The target was an anti-sigma factor antagonist from Nocardia, with the sequence: MSVGAAVVVIAAGEVDILTASRLREAVDAAVRCGPRTVVVDLSEVGFFDSSGLNVLLRTARDSVELRVIGSHPVRRLIEITGLSDTIRLIDHLDEATGP

The starting binder was a 126-residue nanobody (VHH), with the sequence: EVQLVESGGGLVQAGDSLRLSCTASGRSLRSAAVAWFRQAPGKEREFVSVILAKYGLTDYADSVRGRFSISADSAKNTVYLQMNSLKPEDTAVYYCAVDRIVAWVGARRESQYEHWGQGTQVTVSS

Structure prediction before any mutation:
């Protein structure tokens, strides 16, 4: 098994029922590469709803370590739904390798 | 609406340099993957180079590595492709493409990209 440090997925704009499948496909491609850590950078996402949240939850259940860089709407939805312990938020990419 | 405008193509001789520009409206290029592809007559479109400026990530097709350099000027919302030591084999229409949802591992794939420019012709005579 090749050792990858982290693989990055980045998204901008809106993540909703119309676009969440594209986010899921990108995350699935990253996970298939076999990294220890997947970073999903949503810092430029201006709208984020339960369809996007479900992508993150599905990924958090995989054997990969998920880290999320959040925009305000992303962080708020995770906080309101009580998922801060399930979905690990970080501020910068260089935090992706920490425990 | 995202619009991409390529410029800088032209007719040059082997060994010359050109710099292509791709300027976007409607989307910031800093948080997007921006790629150059090219299509020579009678051939399929092929990957040339890609940049993800936010993280300083670049990649190149083997055929151009060491000769071409991709860079970004986020203030101008523009990506550049500096093409040095041009060869007749580099003759093609060059397209820039951008995507808002990108796994970097897939950034070489034509199907990854949602928005495309109209292309700019580069012709290298021997």
């Amino acid at each position: 098994m090749s050792v990858g440090a982290a693989v990055v997925v980045i998204a901008a704009g809106e993540v909703d029922i119309l676009t969440a499948s594209r986010l899921r496909e990108a995350v699935d491609a990253a996970v298939r590469c076999g990294p220890r850590t997947v970073v999903v950078d949503l810092s430029e996402v201006g709208f984020f709803d339960s369809s996007g949240l479900n992508v993150l939850l599905r990924t958090a259940r995989d054997s990969v370590e998920l880290r999320v860089i959040g925009s305000h709407p992303v962080r708020r939805l995770i906080e309101i739904t009580g998922l801060s312990d399930t979905i690990r938020l970080i501020d910068h990419l260089d935090e992706a390798t920490g425990p | 609406e995202v619009q991409l405008v390529e410029s800088g193509g032209g007719l040059v001789q082997a060994g010359d340099s050109l710099r292509l520009s791709c300027t976007a409206s409607g989307r910031s290029l800093r948080s997007a993957a921006v790629a150059w592809f090219r299509q020579a007559p009678g051939k399929e479109r092929e990957f040339v180079s890609v940049i993800l400026a936010k993280y300083g990530l670049t990649d190149y097709a083997d055929s151009v590595r060491g000769r071409f350099s991709i860079s970004a000027d986020s203030a101008k919302n523009t990506v550049y492709l500096q093409m040095n030591s041009l060869k007749p084999e580099d003759t093609a229409v060059y397209y820039c493409a951008v995507d808002r949802i990108v796994a970097w591992v897939g950034a070489r794939r034509e199907s990854q990209y949602e928005h495309w420019g109209q292309g700019t012709q580069v012709t290298v005579s021997s």

The site combined a largely hydrophobic strand (target V7 to A11), a neighbouring helix (target R22 to C33) and a polar patch (target D41, S43 and E44). Numbering is sequential along each chain rather than by an antibody scheme, and residues belong to the binder unless labelled as the target's. In the starting design, CDR3 ran alongside the strand, with R100, V102 and W104 forming backbone hydrogen bonds to target A12, I10 and V8, respectively. The intervening side chains reached the helix, while CDR2 met the strand and the polar patch. All structures and effects on binding were computational predictions, and none was measured.

When G106E was introduced, the predicted verdict for binding was improvement. The CDR3 glycine had made no steady contact, whereas glutamate lay against target A29 and may have extended coverage of the helix. Elsewhere, Q112 gained a backbone hydrogen bond to target R22, and Y55 lost its packing against target D41. This mutant became the current lead.

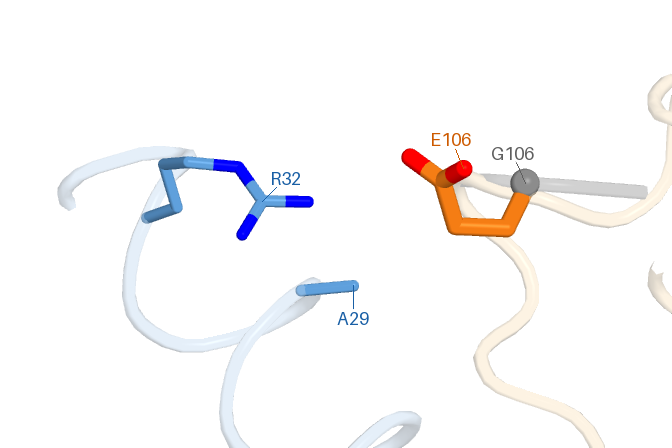
G106E beside target A29 and R32, with the old side chain in gray, the new one in orange and target residues in blue. The close-ups each come from a single predicted structure, whose polar contacts are dashed; the text counts only contacts that most of the models share.

The modelled outcome of A103R was a greatly destabilized complex. The small CDR3 alanine had rested on target A26 in the helix, and with arginine no reliable binding pose emerged. A long, charged side chain probably could not be accommodated on this nonpolar surface.

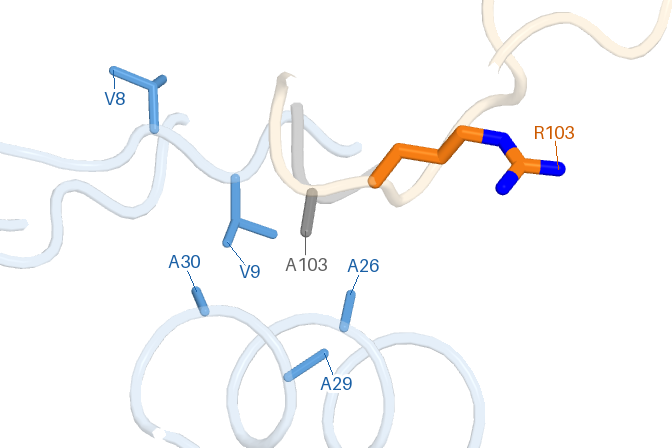
A103R with target V8, V9, A26, A29 and A30.

Y55R left the binder's predicted hold on the target far looser than that of the current lead. This CDR2 tyrosine had covered target V8 and L93 while hydrogen-bonding to target D41. Arginine could in principle pair with the aspartate, yet the mutant could not be placed with confidence, suggesting that the ring's hydrophobic packing mattered.

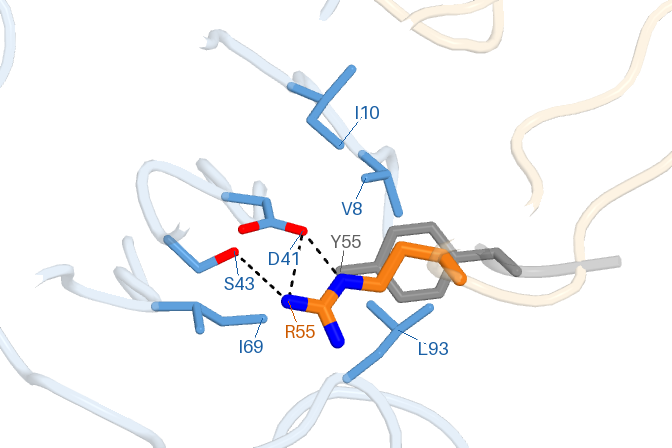
Y55R with target V8, I10, D41 and L93.

With A103L, computed binding went down sharply. Leucine kept the nonpolar character of the alanine that had touched target A26, but the bound arrangement was again uncertain. Taken with the arginine result, this pointed to limited room at position 103.

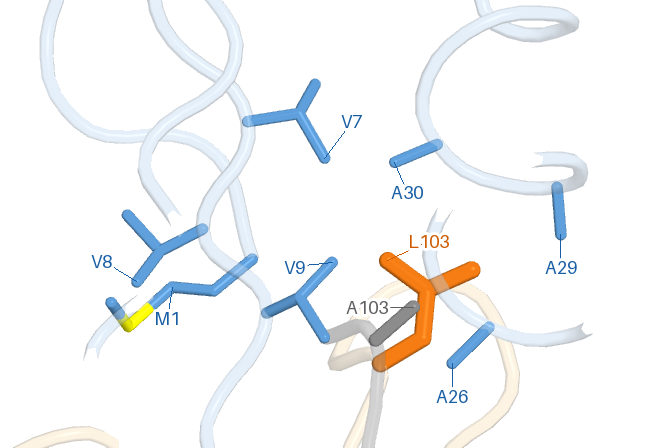
A103L with target V9, A26, A29 and A30.

With R100T, I101A, V102I and Q112E in place, the binder was predicted to outperform the current lead. Positions 100, 102 and 112 kept their backbone hydrogen bonds to target A12, I10 and R22. T100 gave up arginine's packing on target A12 and its salt bridge to target E14, while A101 retained target A11 and R22 but no longer reached target L23. A103 shifted from target A26 to A30, and Y55 again packed against target D41. No single substitution could be credited, and all four were carried forward.

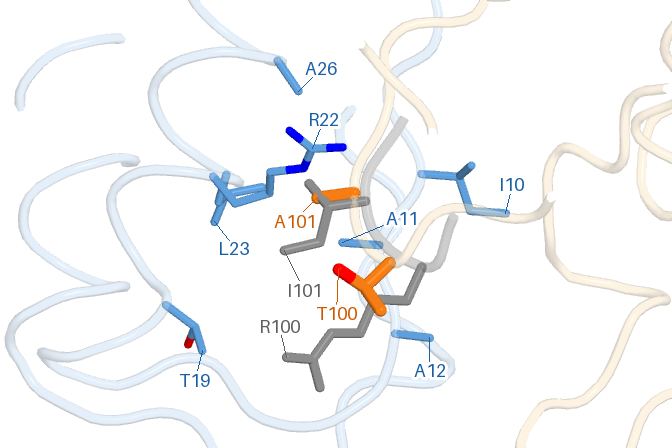
I101A and R100T with target A11, A12, R22 and L23.

When W104Y was introduced, the computed verdict was severe impairment. The tryptophan had lain against target M1 and paired through its backbone with target V8, whereas the tyrosine mutant had no dependable pose. Since tyrosine offers the same backbone groups, the larger ring may have been needed for packing or for supporting the CDR3 loop.

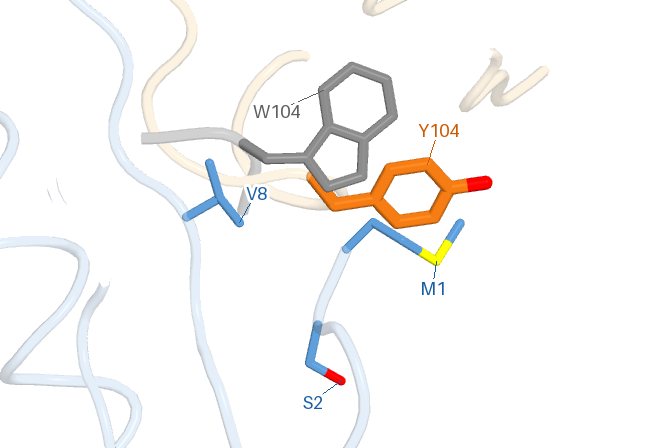
W104Y, laid onto the earlier design's pose, with target M1, S2 and V8.

The predicted outcome of T100R, I102L, S111G and E112D together was strong destabilization of the complex. T100, I102 and E112 had made backbone hydrogen bonds to target A12, I10 and R22, and S111 had grazed that same arginine. No trustworthy pose remained. Losing two β-branched residues, which favor extended strands, and adding a flexible glycine may have disordered CDR3, although these effects were not separated.

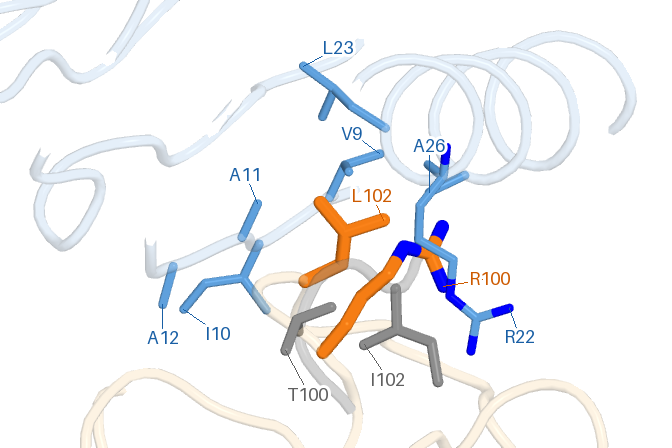
I102L and T100R, laid onto the earlier design's pose, with target I10, A11, A12 and R22.

L29I left the modelled hold looser than in the current lead. Neither residue at this CDR1 position made steady contact with the target, so the contacts did not explain the loss.

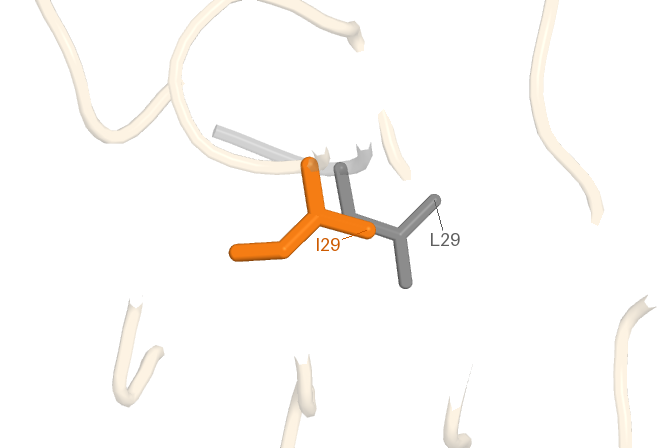
L29I, with no target residue close enough to be drawn.

With A101W, predicted binding fell steeply. Tryptophan kept alanine's contacts with target A11 and R22, added target V15, T19 and L23, and hydrogen-bonded to the backbone of target A12. Meanwhile, A103 moved from target A30 back to A26. The added contacts did not account for the decline, though the bulky ring may have strained the fit between strand and helix.

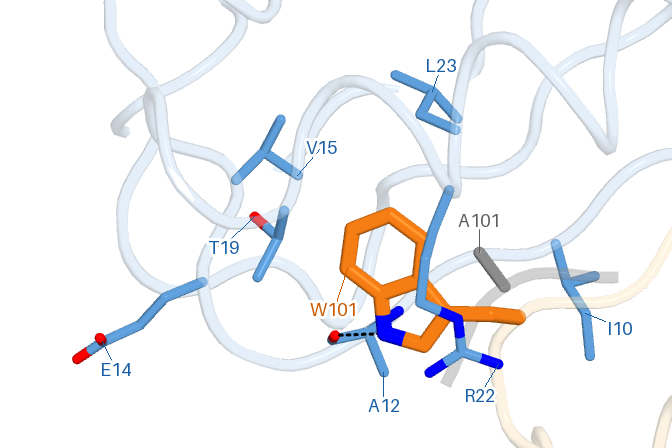
A101W with target A12, V15, T19, R22 and L23.

With V105W in place, the binder was expected to underperform the current lead by a wide margin. The CDR3 valine had bridged target V7 on the strand and target C33 on the helix. The mutant found no well-defined position, plausibly because tryptophan was too large for that junction.

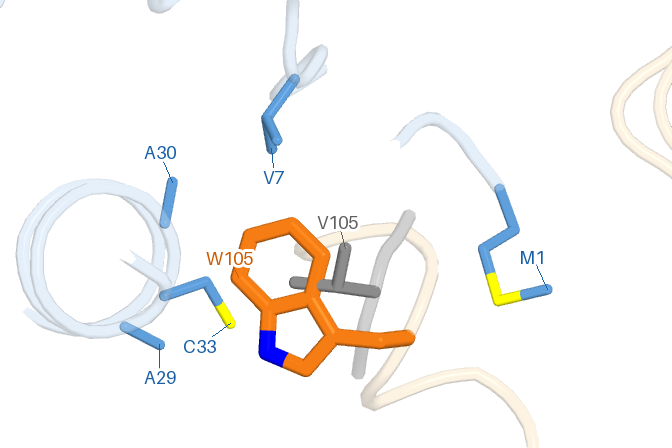
V105W with target M1, V7, A29, A30 and C33.

When R27F, K54R, L57P and Y113Q were introduced, the predicted verdict was a large impairment. K54 had formed a salt bridge with target D41 and a hydrogen bond with target S43, and L57 had rested on target M1. R27 and Y113 had only brushed target A12 and R22, respectively. The mutant's pose was unresolved. Altered salt-bridge geometry or a proline distorting CDR2 could have contributed, but neither was isolated.

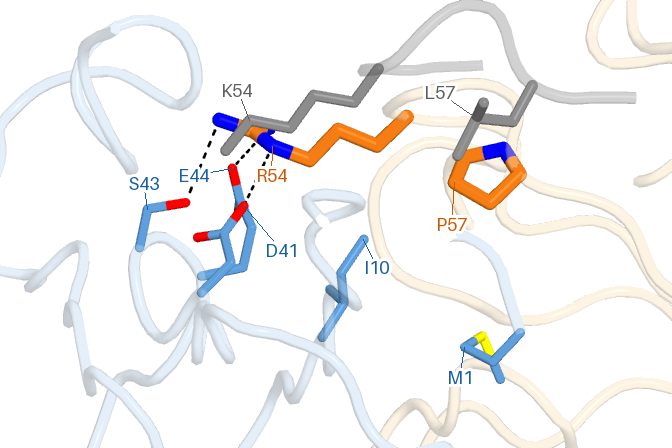
K54R and L57P with target M1, I10, D41, S43 and E44.

The computed outcome of L52N was a much less stable complex. This CDR2 leucine had packed against target I10, and its replacement left no reliable pose. Asparagine is similar in size but polar, so loss of the hydrophobic match was the likely cause.

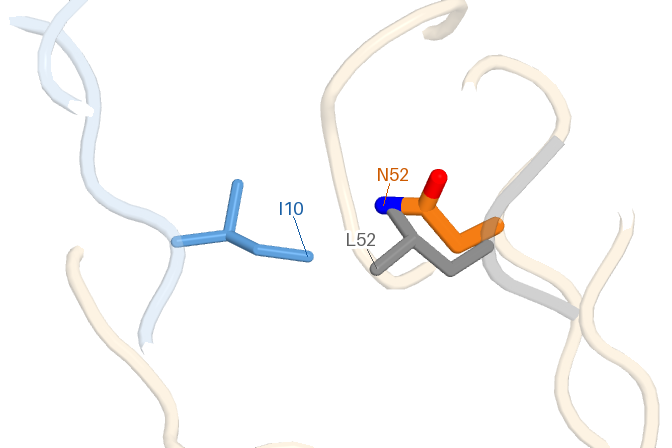
L52N with target I10.

A103D left the predicted hold far looser than that of the current lead. Alanine had been seated on target A30, while the aspartate mutant could not be positioned reliably. Burying a carboxylate is costly, but since basic, nonpolar and acidic replacements had all fared badly, size was the simplest shared explanation.

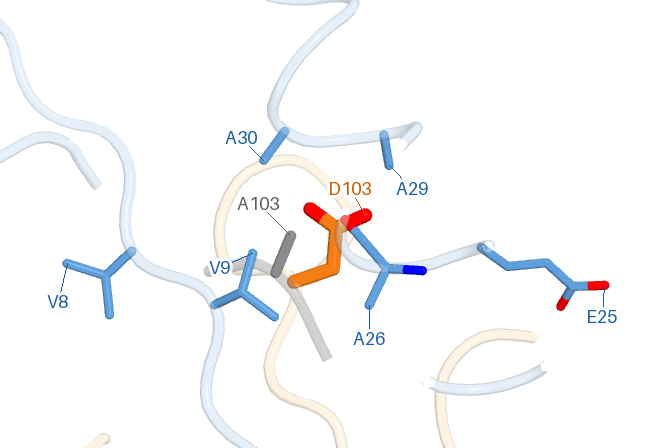
A103D, laid onto the earlier design's pose, with target V9, E25, A26 and A30.

With S31R, modelled binding dropped a long way. The CDR1 serine had sat against target E44. Although arginine offered a complementary charge, no convincing complex resulted, perhaps because so close an approach left little space for a long side chain.

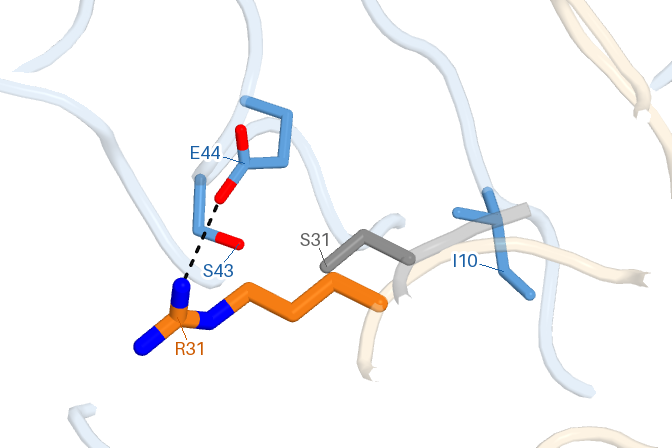
S31R with target I10, S43 and E44.

With R27K, Y55F, L57F and T58R in place, the binder was predicted to fall far short of the current lead. R27 had lightly touched target A12, L57 had contacted target M1, and T58 had lacked a steady partner. Phenylalanine preserved a ring where Y55 had covered target V8 and L93, but lacked the hydroxyl suited to bonding with target D41. That loss may have mattered, though the uncertain pose and accompanying substitutions left the cause open.

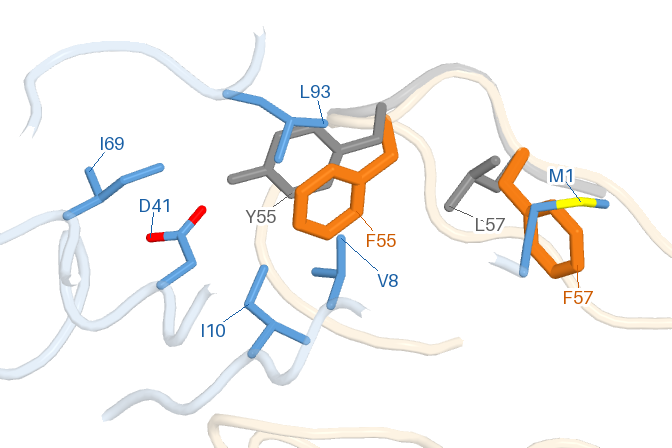
Y55F and L57F, laid onto the earlier design's pose, with target M1, V8, D41 and L93.

When D99A was introduced, the computed verdict was improvement. This CDR3 aspartate had formed a salt bridge with target R22 in the starting design, but had no steady target contact in the current lead, and alanine made none either. The contacts therefore offered no explanation, although removing a charge without a steady target partner may have lowered the cost of shedding water. The mutant became the current lead.

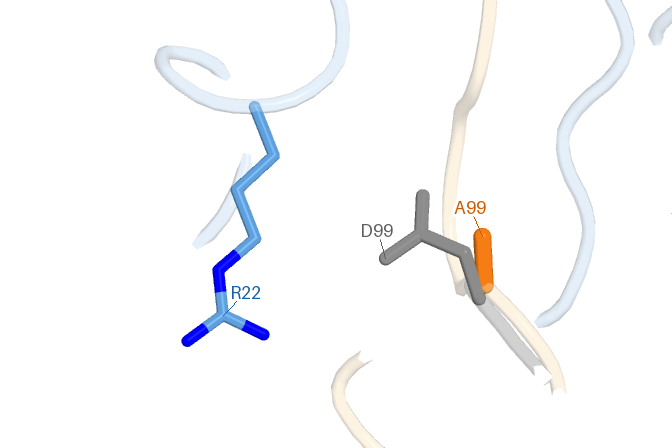
D99A with target R22.

The modelled outcome of S28Y, K54F, V105W and E114T was a severely destabilized complex. S28 had merely skimmed target E44, but K54 and E114 had formed salt bridges with target D41 and R22, and V105 had nestled among target M1, S2, V7 and C33. No credible pose was obtained. Because V105W had already been damaging alone, the cost of removing the two charges could not be judged.

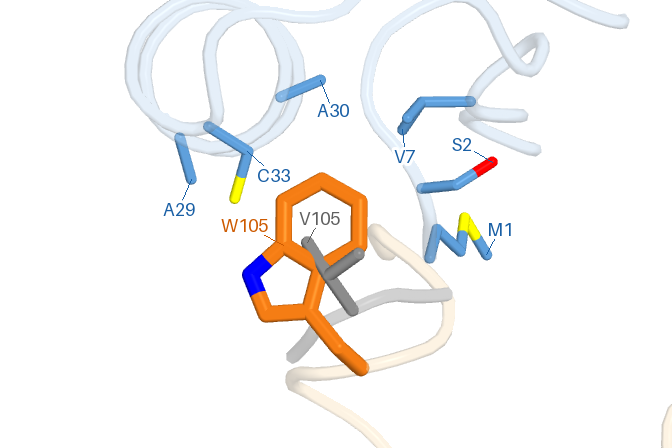
V105W with target M1, S2, V7 and C33.

A101L left the predicted hold about as it was. Leucine kept the contacts with target A11 and R22 and added target L23, while I102 gained packing on target I10 and A103 moved from target A30 to A26. However, R27 and E114 lost their packing against target A12 and R22, respectively. These changes may have cancelled out, and alanine was retained.

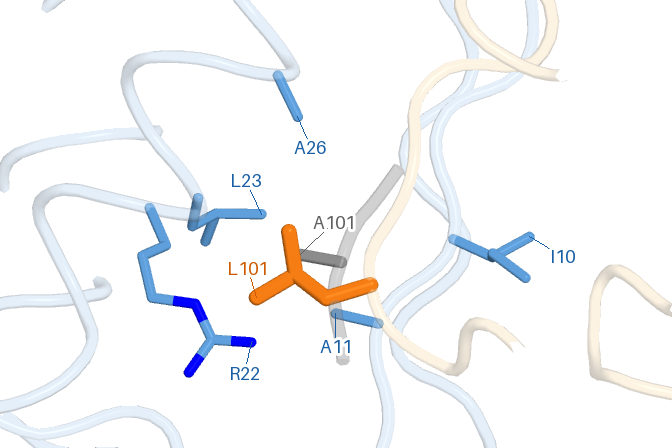
A101L with target I10, A11, R22, L23 and A26.

The best design overall carried D99A, R100T, I101A, V102I, G106E and Q112E. Its interface was modelled with confidence, and it was predicted to bind far better than the starting nanobody.

Its sequence was: EVQLVESGGGLVQAGDSLRLSCTASGRSLRSAAVAWFRQAPGKEREFVSVILAKYGLTDYADSVRGRFSISADSAKNTVYLQMNSLKPEDTAVYYCAVATAIAWVEARRESEYEHWGQGTQVTVSS

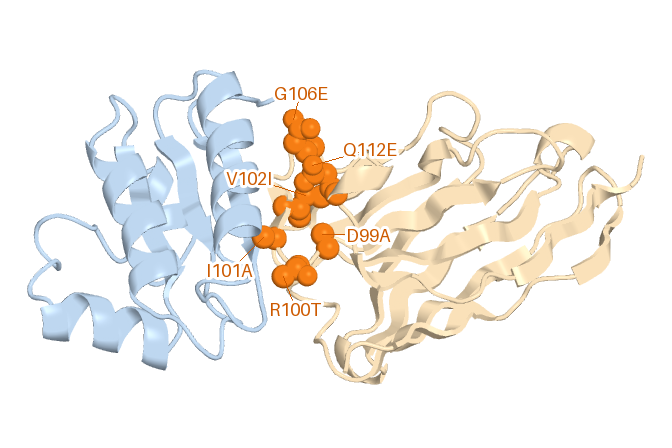
The whole final complex, with the target in pale blue, the binder in pale orange and side chains that differ from the start as orange spheres.

Overall, the predictions favored an extended CDR3 whose backbone at positions 100, 102 and 104 paired with target A12, I10 and V8. Tryptophan was preferred to tyrosine at 104, while β-branched T100 and I102 were supported only as part of a group. The intervening side chains appeared limited by size: alanine or leucine at 101, alanine at 103 and valine at 105. Nearby, the predictions favored alanine at 99 and glutamate at 106, against target A29. Outside CDR3, they favored hydrophobic L52 on target I10, aromatic Y55 across target V8, D41 and L93, a small S31 and leucine at 29. The salt bridges from K54 to target D41 and from E114 to target R22 persisted, though neither was tested alone. The changes to avoid, on these predictions, were enlarging position 103, placing tryptophan at 101 or 105, making 52 polar, and introducing arginine at 31 or 55 simply because an acidic target residue lay close by.